# Redesigning a minibinder against a Euzebya VapC toxin

The target is a VapC family toxin of a type II toxin-antitoxin system from Euzebya.

Target sequence: MAHDGVIADTDVVIDFLRGHGTGVGVVRDLLRGGRLLLSSITLFELTSGARTDADTAAVDAFSAGRVVPFGVGAAVSAGTVGRELRAAGTPIGAADTMIAGLCLHHGFALATGNRRHFLRVPGLVLHDA

Starting binder sequence: MDIDEMIEKAREAAEIFISEQRAGLREYRREHAGNAGDPEVKAAIAKFRRTIEEAKRLLARLD

Backbone model:
Amino acid sequence: MAHDGVIADTDVVIDFLRGHGTGVGVVRDLLRGGRLLLSSITLFELTSGARTDADTAAVDAFSAGRVVPFGVGAAVSAGTVGRELRAAGTPIGAADTMIAGLCLHHGFALATGNRRHFLRVPGLVLHDA
Amino acid sequence: MDIDEMIEKAREAAEIFISEQRAGLREYRREHAGNAGDPEVKAAIAKFRRTIEEAKRLLARLD
């Protein structure tokens, strides 16, 4: 069974924050439903891209109460995913691998605009996006 | 990225979170009204309040 919370990948979060792109509706619906979660990997990516105090303040306010930390269990799950995908000849990027592992460890579905990459991950449930 | 739109979206998200936390606190207090002196109940209420206050501080930075 999927949990109620859904991890939103960095790309759909950026769409929402910009007000443009296919991720806007998905993230808004999850937000209104009390289901929106962010990985700490996405928090890293958003924070890394922030250039001003105003950018940082917006990232902090947006993410308040929603960040799932990348802990030891997620790290093991992510490492397993990475190994399996390499053995299958279908690797994905390191950040995507970590996000997938986090989702698998906790049983969360993933909302992403990059379905092609994540469909390679056995057992990962993709939310309607 | 349009910073004004980003701020507006972040404000919406923070306000929704605060509203959810306030509703959660009200429900928790209702459920435990007979146990207000219990240290675990007091700690849970304090945590709701700290969480709400932190979110309010983050929201205020968006002036």

All complexes described here are computer models, and the binding outcomes drawn from them are predictions, not measurements.

## Step 1: I16Y

I16Y is predicted to leave the binder's hold on the target much looser than that of the baseline, the best design so far. Ile16, on the binder's first helix, makes a hydrophobic contact with target Leu31. With tyrosine there, the model finds no reliable binding position, perhaps because the long, rigid ring cannot fit where isoleucine does. The starting design remains the baseline.

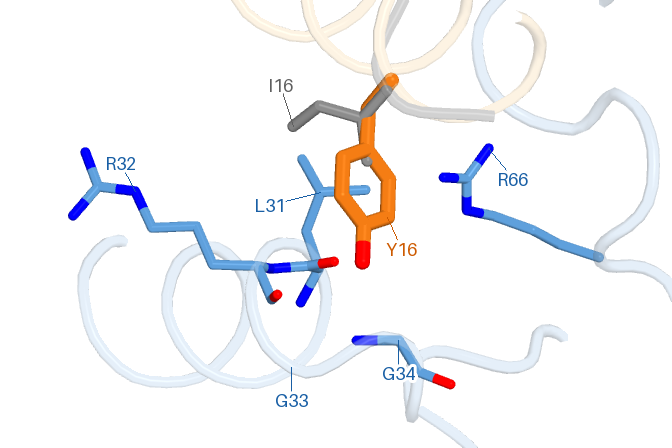
I16Y overlaid on the earlier design's pose near target Leu31, Arg32 and Arg66, with the old side chain gray, the new one orange and target residues blue. Each close-up shows one of several predicted models, with close polar atoms joined by dashes; some don't hold up in repeat predictions, and the text doesn't count them.

## Step 2: E20P

Applied to the baseline, E20P is predicted to disfavor binding strongly. Binder Glu20, a turn further along the first helix, only grazes target Leu31 and Gly34, yet the proline variant has no dependable placement. Proline cannot donate the backbone hydrogen bond a helix needs, so the likely cost is distortion of the binding helix. The change is dropped.

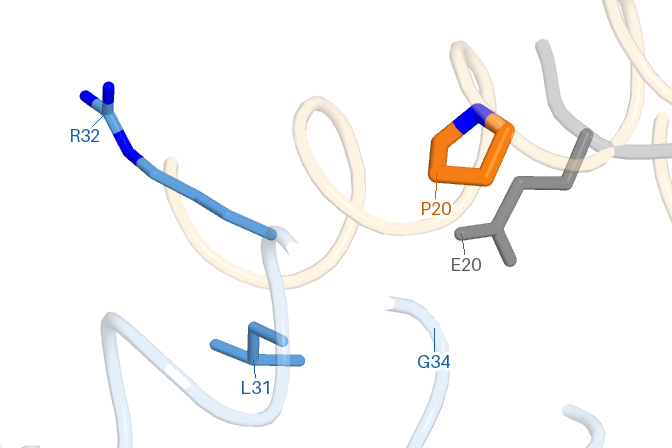
E20P beside target Leu31, Arg32 and Gly34.

## Step 3: M6L

With M6L, the binder is expected to hold the target less firmly. Met6, early in the first helix, lies against target Leu17 and Ala58, while the leucine variant yields no trustworthy complex. Both side chains are hydrophobic, which points to shape: flexible, unbranched methionine may reach into a space that forked leucine fills poorly. Met6 stays.

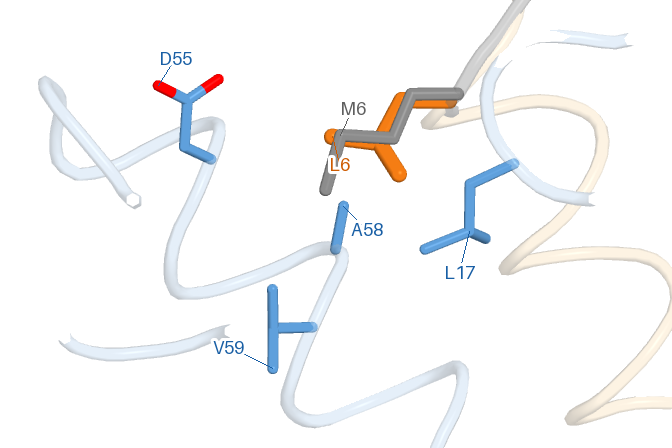
M6L among target Leu17, Asp55, Ala58 and Val59.

## Step 4: R61I

R61I likely disfavors complex formation. Arg61, on the binder's second helix, rests against target Ala57 and forms a salt bridge with target Asp60. Isoleucine has no charge to offer that aspartate, a plausible reason why the variant's position on the target becomes uncertain. The baseline keeps its arginine.

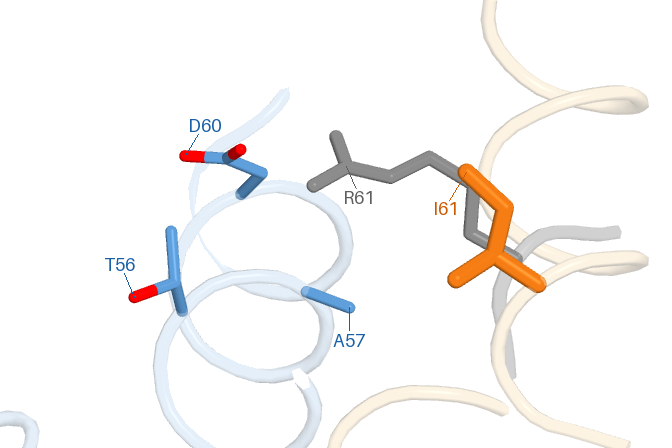
R61I next to target Thr56, Ala57 and Asp60.

## Step 5: Q21E

The computed ranking places Q21E far above the baseline. Position 21, on the binder's first helix, makes no consistent target contact as either glutamine or glutamate. Nearby, however, binder Ile16 gains a contact with target Arg32.

The added negative charge might suit this arginine-bearing region from a distance, or subtly alter how the helix sits, but the contacts do not establish the cause of so large a gain. Q21E is carried forward in the new baseline.

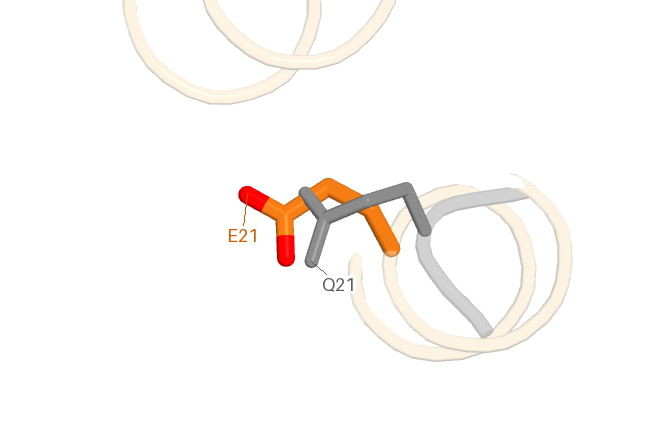
Q21E, with no target residue near enough to be drawn.

## Step 6: I16Y

I16Y, now on the Q21E background, is again predicted to loosen the binder's hold greatly. Binder Ile16 at this point touches both Leu31 and Arg32 of the target, and tyrosine once more leaves the complex without a credible arrangement. Glu21 does not appear to make the site any more welcoming to a ring, and the change is discarded.

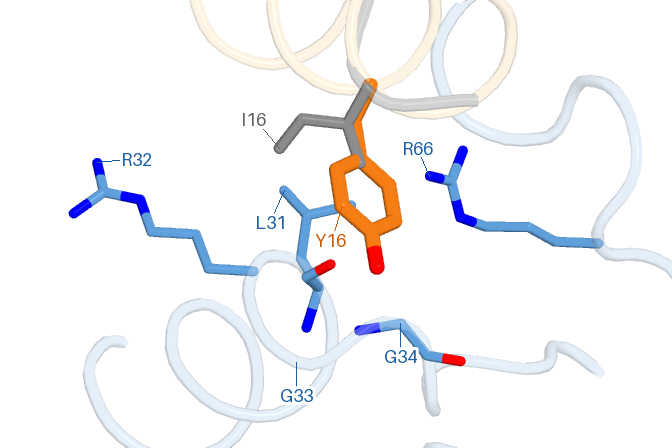
I16Y laid onto the earlier design's pose, near target Leu31, Arg32 and Arg66.

## Step 7: R61F

Applied to the baseline, R61F is expected to disfavor binding sharply. Binder Arg61 still contacts target Ala57 and pairs with Asp60, whereas the phenylalanine variant cannot be placed with confidence. An aromatic ring supplies bulk but no positive charge, so size alone seems unable to stand in for the salt bridge. Arg61 is retained.

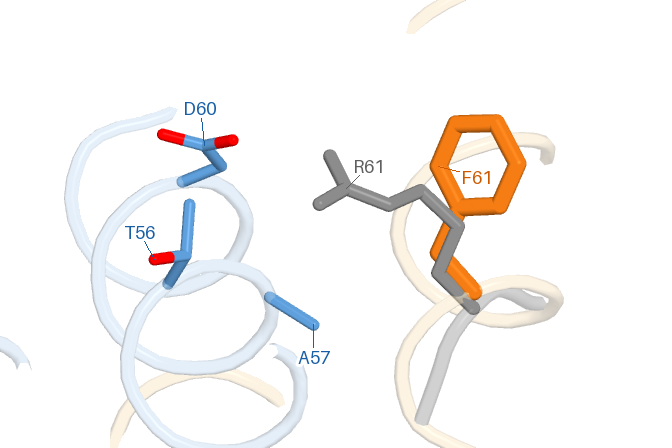
R61F superimposed on the earlier design's pose, beside target Thr56, Ala57 and Asp60.

## Step 8: R61L

With R61L, the binder is predicted to hold the target far less firmly, and no reliable complex emerges. Leucine suits helices well and could in principle cover target Ala57, but it cannot pair with target Asp60. Three differently shaped hydrophobic replacements have now lost ground, which suggests that arginine's charged tip is what matters. The baseline is unchanged.

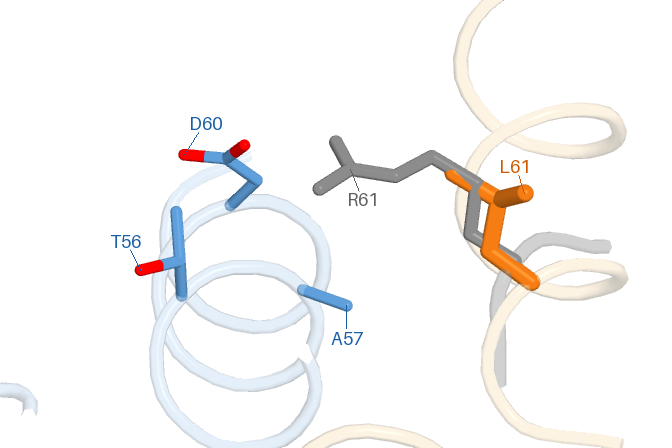
R61L facing target Thr56, Ala57 and Asp60.

## Step 9: F17P

F17P likely disfavors complex formation by a wide margin. Binder Phe17 lies over target Ala64 and Gly65, small loop residues that let a flat ring come close to the backbone. The proline variant has no well-defined binding position. Proline both removes the ring and probably disrupts the first helix, and this step cannot separate the two effects. Phe17 stays.

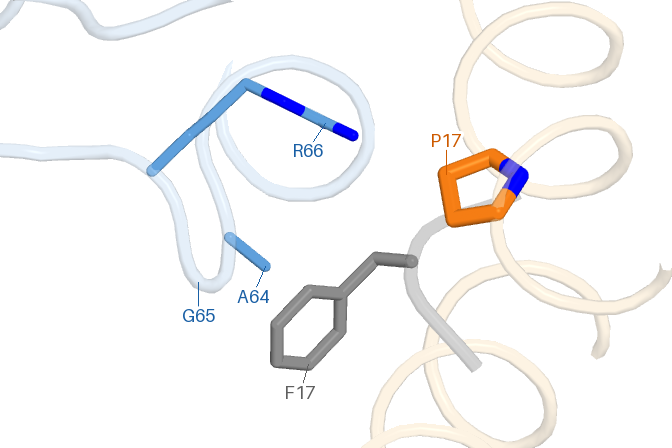
F17P near target Ala64, Gly65 and Arg66.

## Step 10: E5T

The computed ranking puts E5T above the baseline. Glu5, near the start of the binder's first helix, only brushes target Leu17, Arg18 and Gly19, while threonine settles against Arg18. Elsewhere, binder Lys9 loses a hydrogen bond to the backbone of target Phe16.

Glutamate might seem the natural partner for arginine, but Glu5 forms no salt bridge in the baseline. A short side chain that sits snugly may be worth more here than a long, mobile one, even at the price of a hydrogen bond. E5T joins Q21E in the baseline.

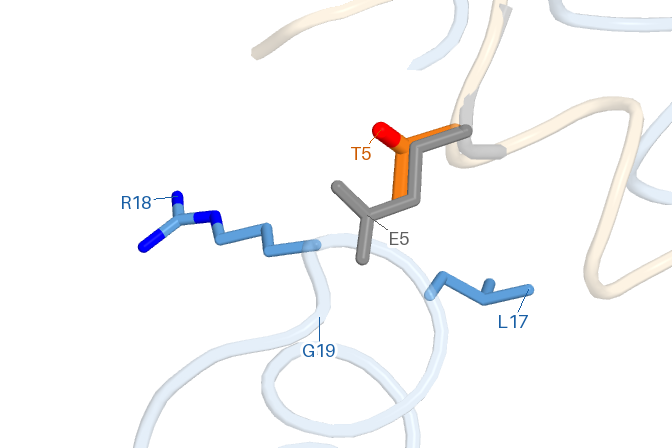
E5T alongside target Leu17, Arg18 and Gly19.

## Step 11: E20H

E20H leaves the binder's predicted hold about as it was. Histidine trades glutamate's faint contacts with target Leu31 and Gly34 for a contact with Arg32, and binder Leu58 additionally reaches target Ala64. These new contacts bring no clear benefit, so the change is not adopted. Tolerance of histidine also supports the idea that proline's problem at this position lies in the backbone.

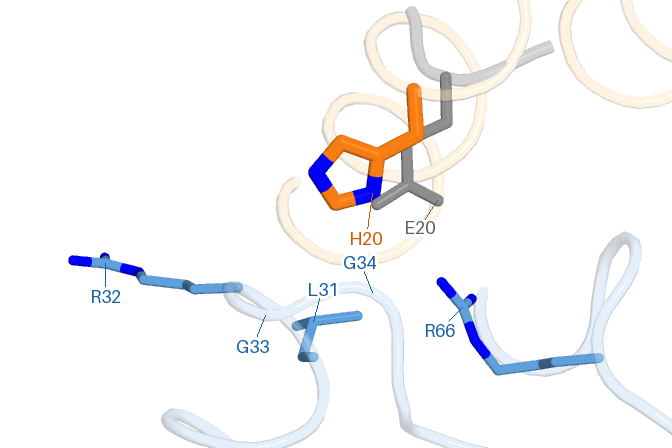
E20H near target Leu31, Arg32, Gly34 and Arg66.

## Step 12: I16Y

Applied to the baseline carrying E5T and Q21E, I16Y is predicted to disfavor binding heavily. Binder Ile16 nestles against target Leu31 and Arg32, and with tyrosine the model again cannot settle on a complex. The same result on three backgrounds suggests a local mismatch. Isoleucine is kept.

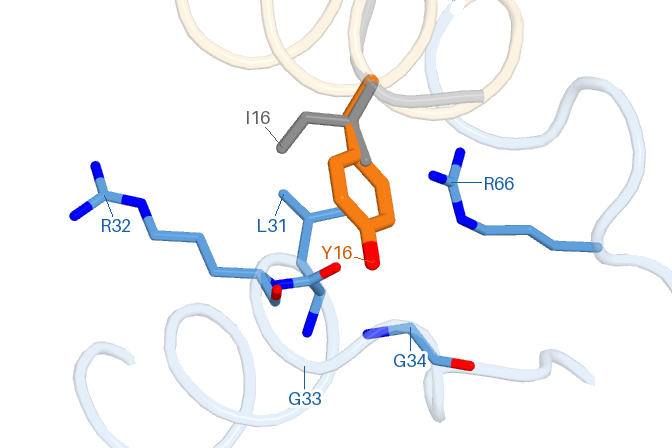
I16Y overlaid on the earlier design's pose, with target Leu31, Arg32, Gly34 and Arg66 around it.

## Step 13: I16E

With I16E, the binder is expected to hold the target much less firmly. Glutamate could in principle pair with target Arg32, but it gives up isoleucine's hydrophobic contact with target Leu31, and no convincing placement results. Taken with tyrosine, this implies that position 16 needs a compact, nonpolar side chain. The change is dropped.

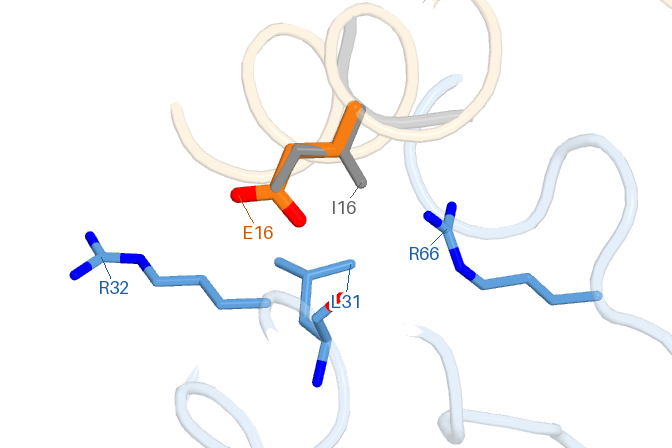
I16E laid onto the earlier design's pose, beside target Leu31, Arg32 and Arg66.

## Step 14: A10S

A10S likely leaves complex formation essentially unaffected. Ala10, on the binder's first helix, sits against target Ala58 and Phe62. Serine preserves those contacts and adds a hydrogen bond to the Ala58 backbone. The cost of taking a hydroxyl out of water may cancel what the bond earns. With no clear gain, the baseline keeps alanine.

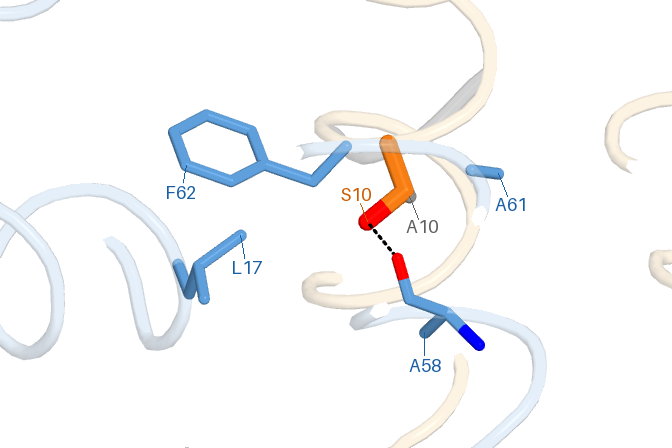
A10S among target Leu17, Ala58, Ala61 and Phe62.

## Step 15: A10Q

The computed ranking places A10Q far below the baseline. Where binder Ala10 fits closely against target Ala58 and Phe62, glutamine leaves the complex poorly defined. Since small, polar serine is tolerated, size is the likelier obstacle: a longer side chain could prop the binder's helix away from the target. Ala10 stays.

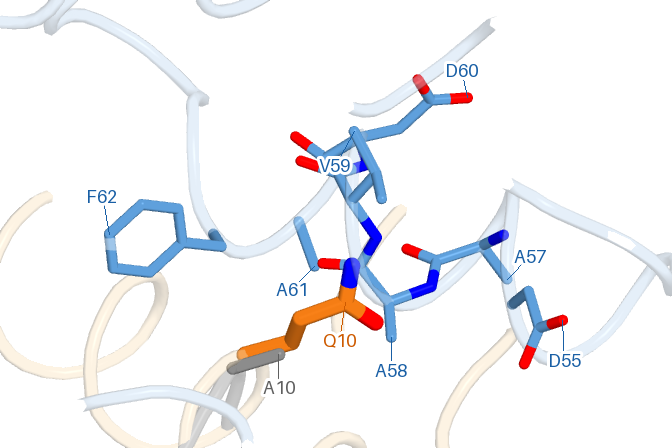
A10Q superimposed on the earlier design's pose, by the target stretch that includes Asp55, Ala58, Ala61 and Phe62.

## Step 16: L58I

L58I is predicted to leave the hold on the target looser. Leu58, on the binder's second helix, contacts target Asp60 and Ala61, and isoleucine touches the same residues, so the contacts alone do not explain the loss. Isoleucine branches closer to the backbone, which may make it a poorer fit within the helix or against the target. The baseline retains leucine.

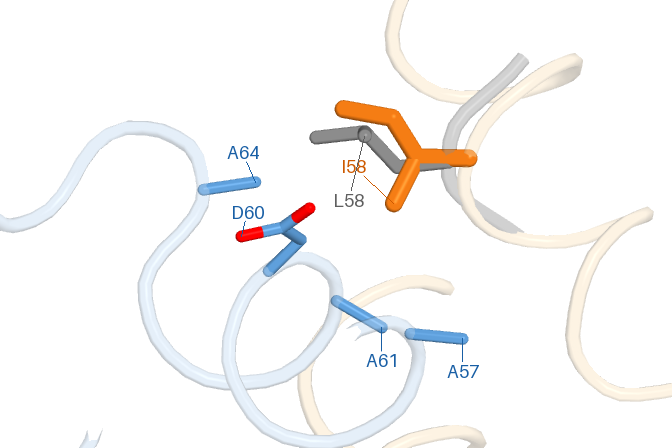
L58I next to target Ala57, Asp60, Ala61 and Ala64.

## Step 17: M1W

Applied to the baseline, M1W is expected to disfavor binding strongly. Met1, in the loop at the binder's N-terminus, lies against target Leu17 and Arg18. With tryptophan, no dependable binding position is found. Chain ends are often forgiving, but this one is part of the interface, and a rigid double ring may be unable to adapt as methionine does. Met1 is kept.

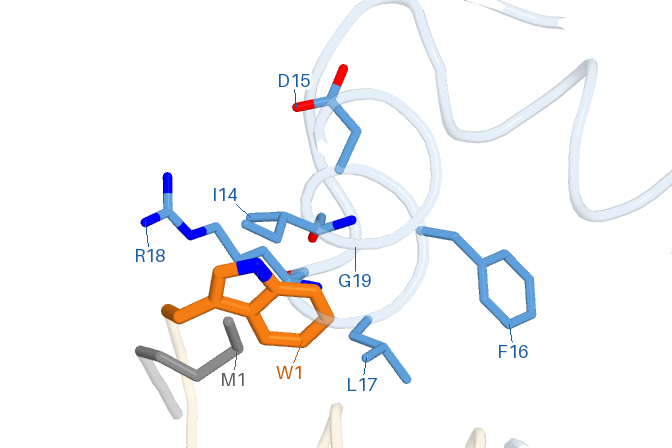
M1W overlaid on the earlier design's pose, near target Phe16, Leu17, Arg18 and Gly19.

## Step 18: L58W

With L58W, the binder is predicted to hold the target far less firmly. Tryptophan touches target Asp60 and Ala61 just as leucine does, so its extra bulk finds no new partners. The contacts show no direct cause for the drop, though a large ring may sit awkwardly against this part of the target's helix. The change is not kept.

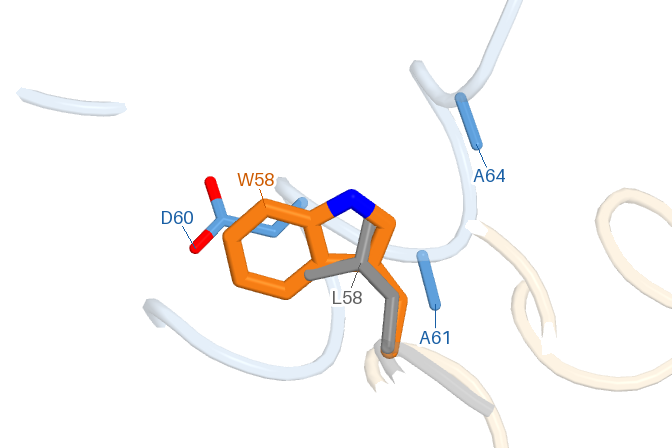
L58W beside target Asp60, Ala61 and Ala64.

## Step 19: L58F

L58F likely disfavors complex formation to a large degree. Phenylalanine keeps leucine's contacts with target Asp60 and Ala61 and also reaches Ala64, so touching more of the target is no guarantee of improvement. Isoleucine, tryptophan and phenylalanine all trail leucine, which suggests that this binder position depends on a particular shape as well as on hydrophobicity. Leu58 stays.

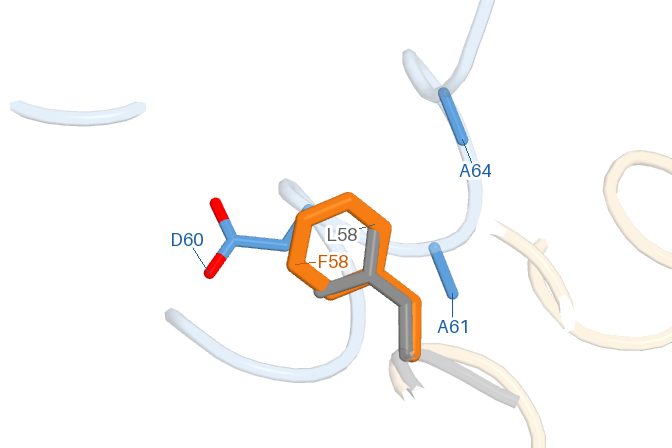
L58F facing target Asp60, Ala61 and Ala64.

## The best design

The best design carries E5T+Q21E. It ranks far above the starting design in predicted binding, and its interface is modeled with confidence.

Final binder sequence: MDIDTMIEKAREAAEIFISEERAGLREYRREHAGNAGDPEVKAAIAKFRRTIEEAKRLLARLD

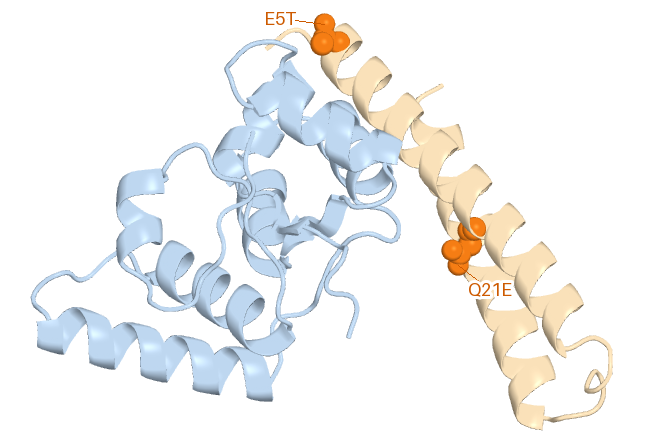
The whole final complex, with the target pale blue, the binder pale orange and the side chains that differ from the start shown as orange spheres.

## What this target wants from a binder

The predictions favor a first helix that lays well-fitted, mostly nonpolar side chains across the target. Flexible methionines suit binder positions 1 and 6 around target Leu17, with Thr5 against target Arg18. Position 10 needs a small residue, alanine or serine, over target Ala58 and Phe62. Compact Ile16 covers target Leu31 and Arg32, and Phe17 covers the loop at Ala64 and Gly65. Glutamate is preferred to glutamine at position 21, despite having no steady target contact.

On the second helix, the predictions favor leucine at position 58, against target Asp60 and Ala61, and arginine at position 61, where it forms a salt bridge with target Asp60.

Other binder residues support the modeled interface but remain untested. Ile3 meets target Ala54 and Asp55, Lys9 meets Phe16 and Leu17, and Glu12 forms a salt bridge with Arg32. Binder Ala13 touches target Leu31 and Phe62 and makes a backbone hydrogen bond with Arg66, while binder Ala14 and Leu62 help cover target Ala61.

The predictions argue against proline within the first helix, large aromatic rings at binder positions 1, 16 and 58, a long side chain at 10, a negative charge at 16 and hydrophobic replacements for Arg61. Even conservative swaps at Met6 and Leu58 are disfavored, and an added contact or hydrogen bond does not by itself improve predicted binding.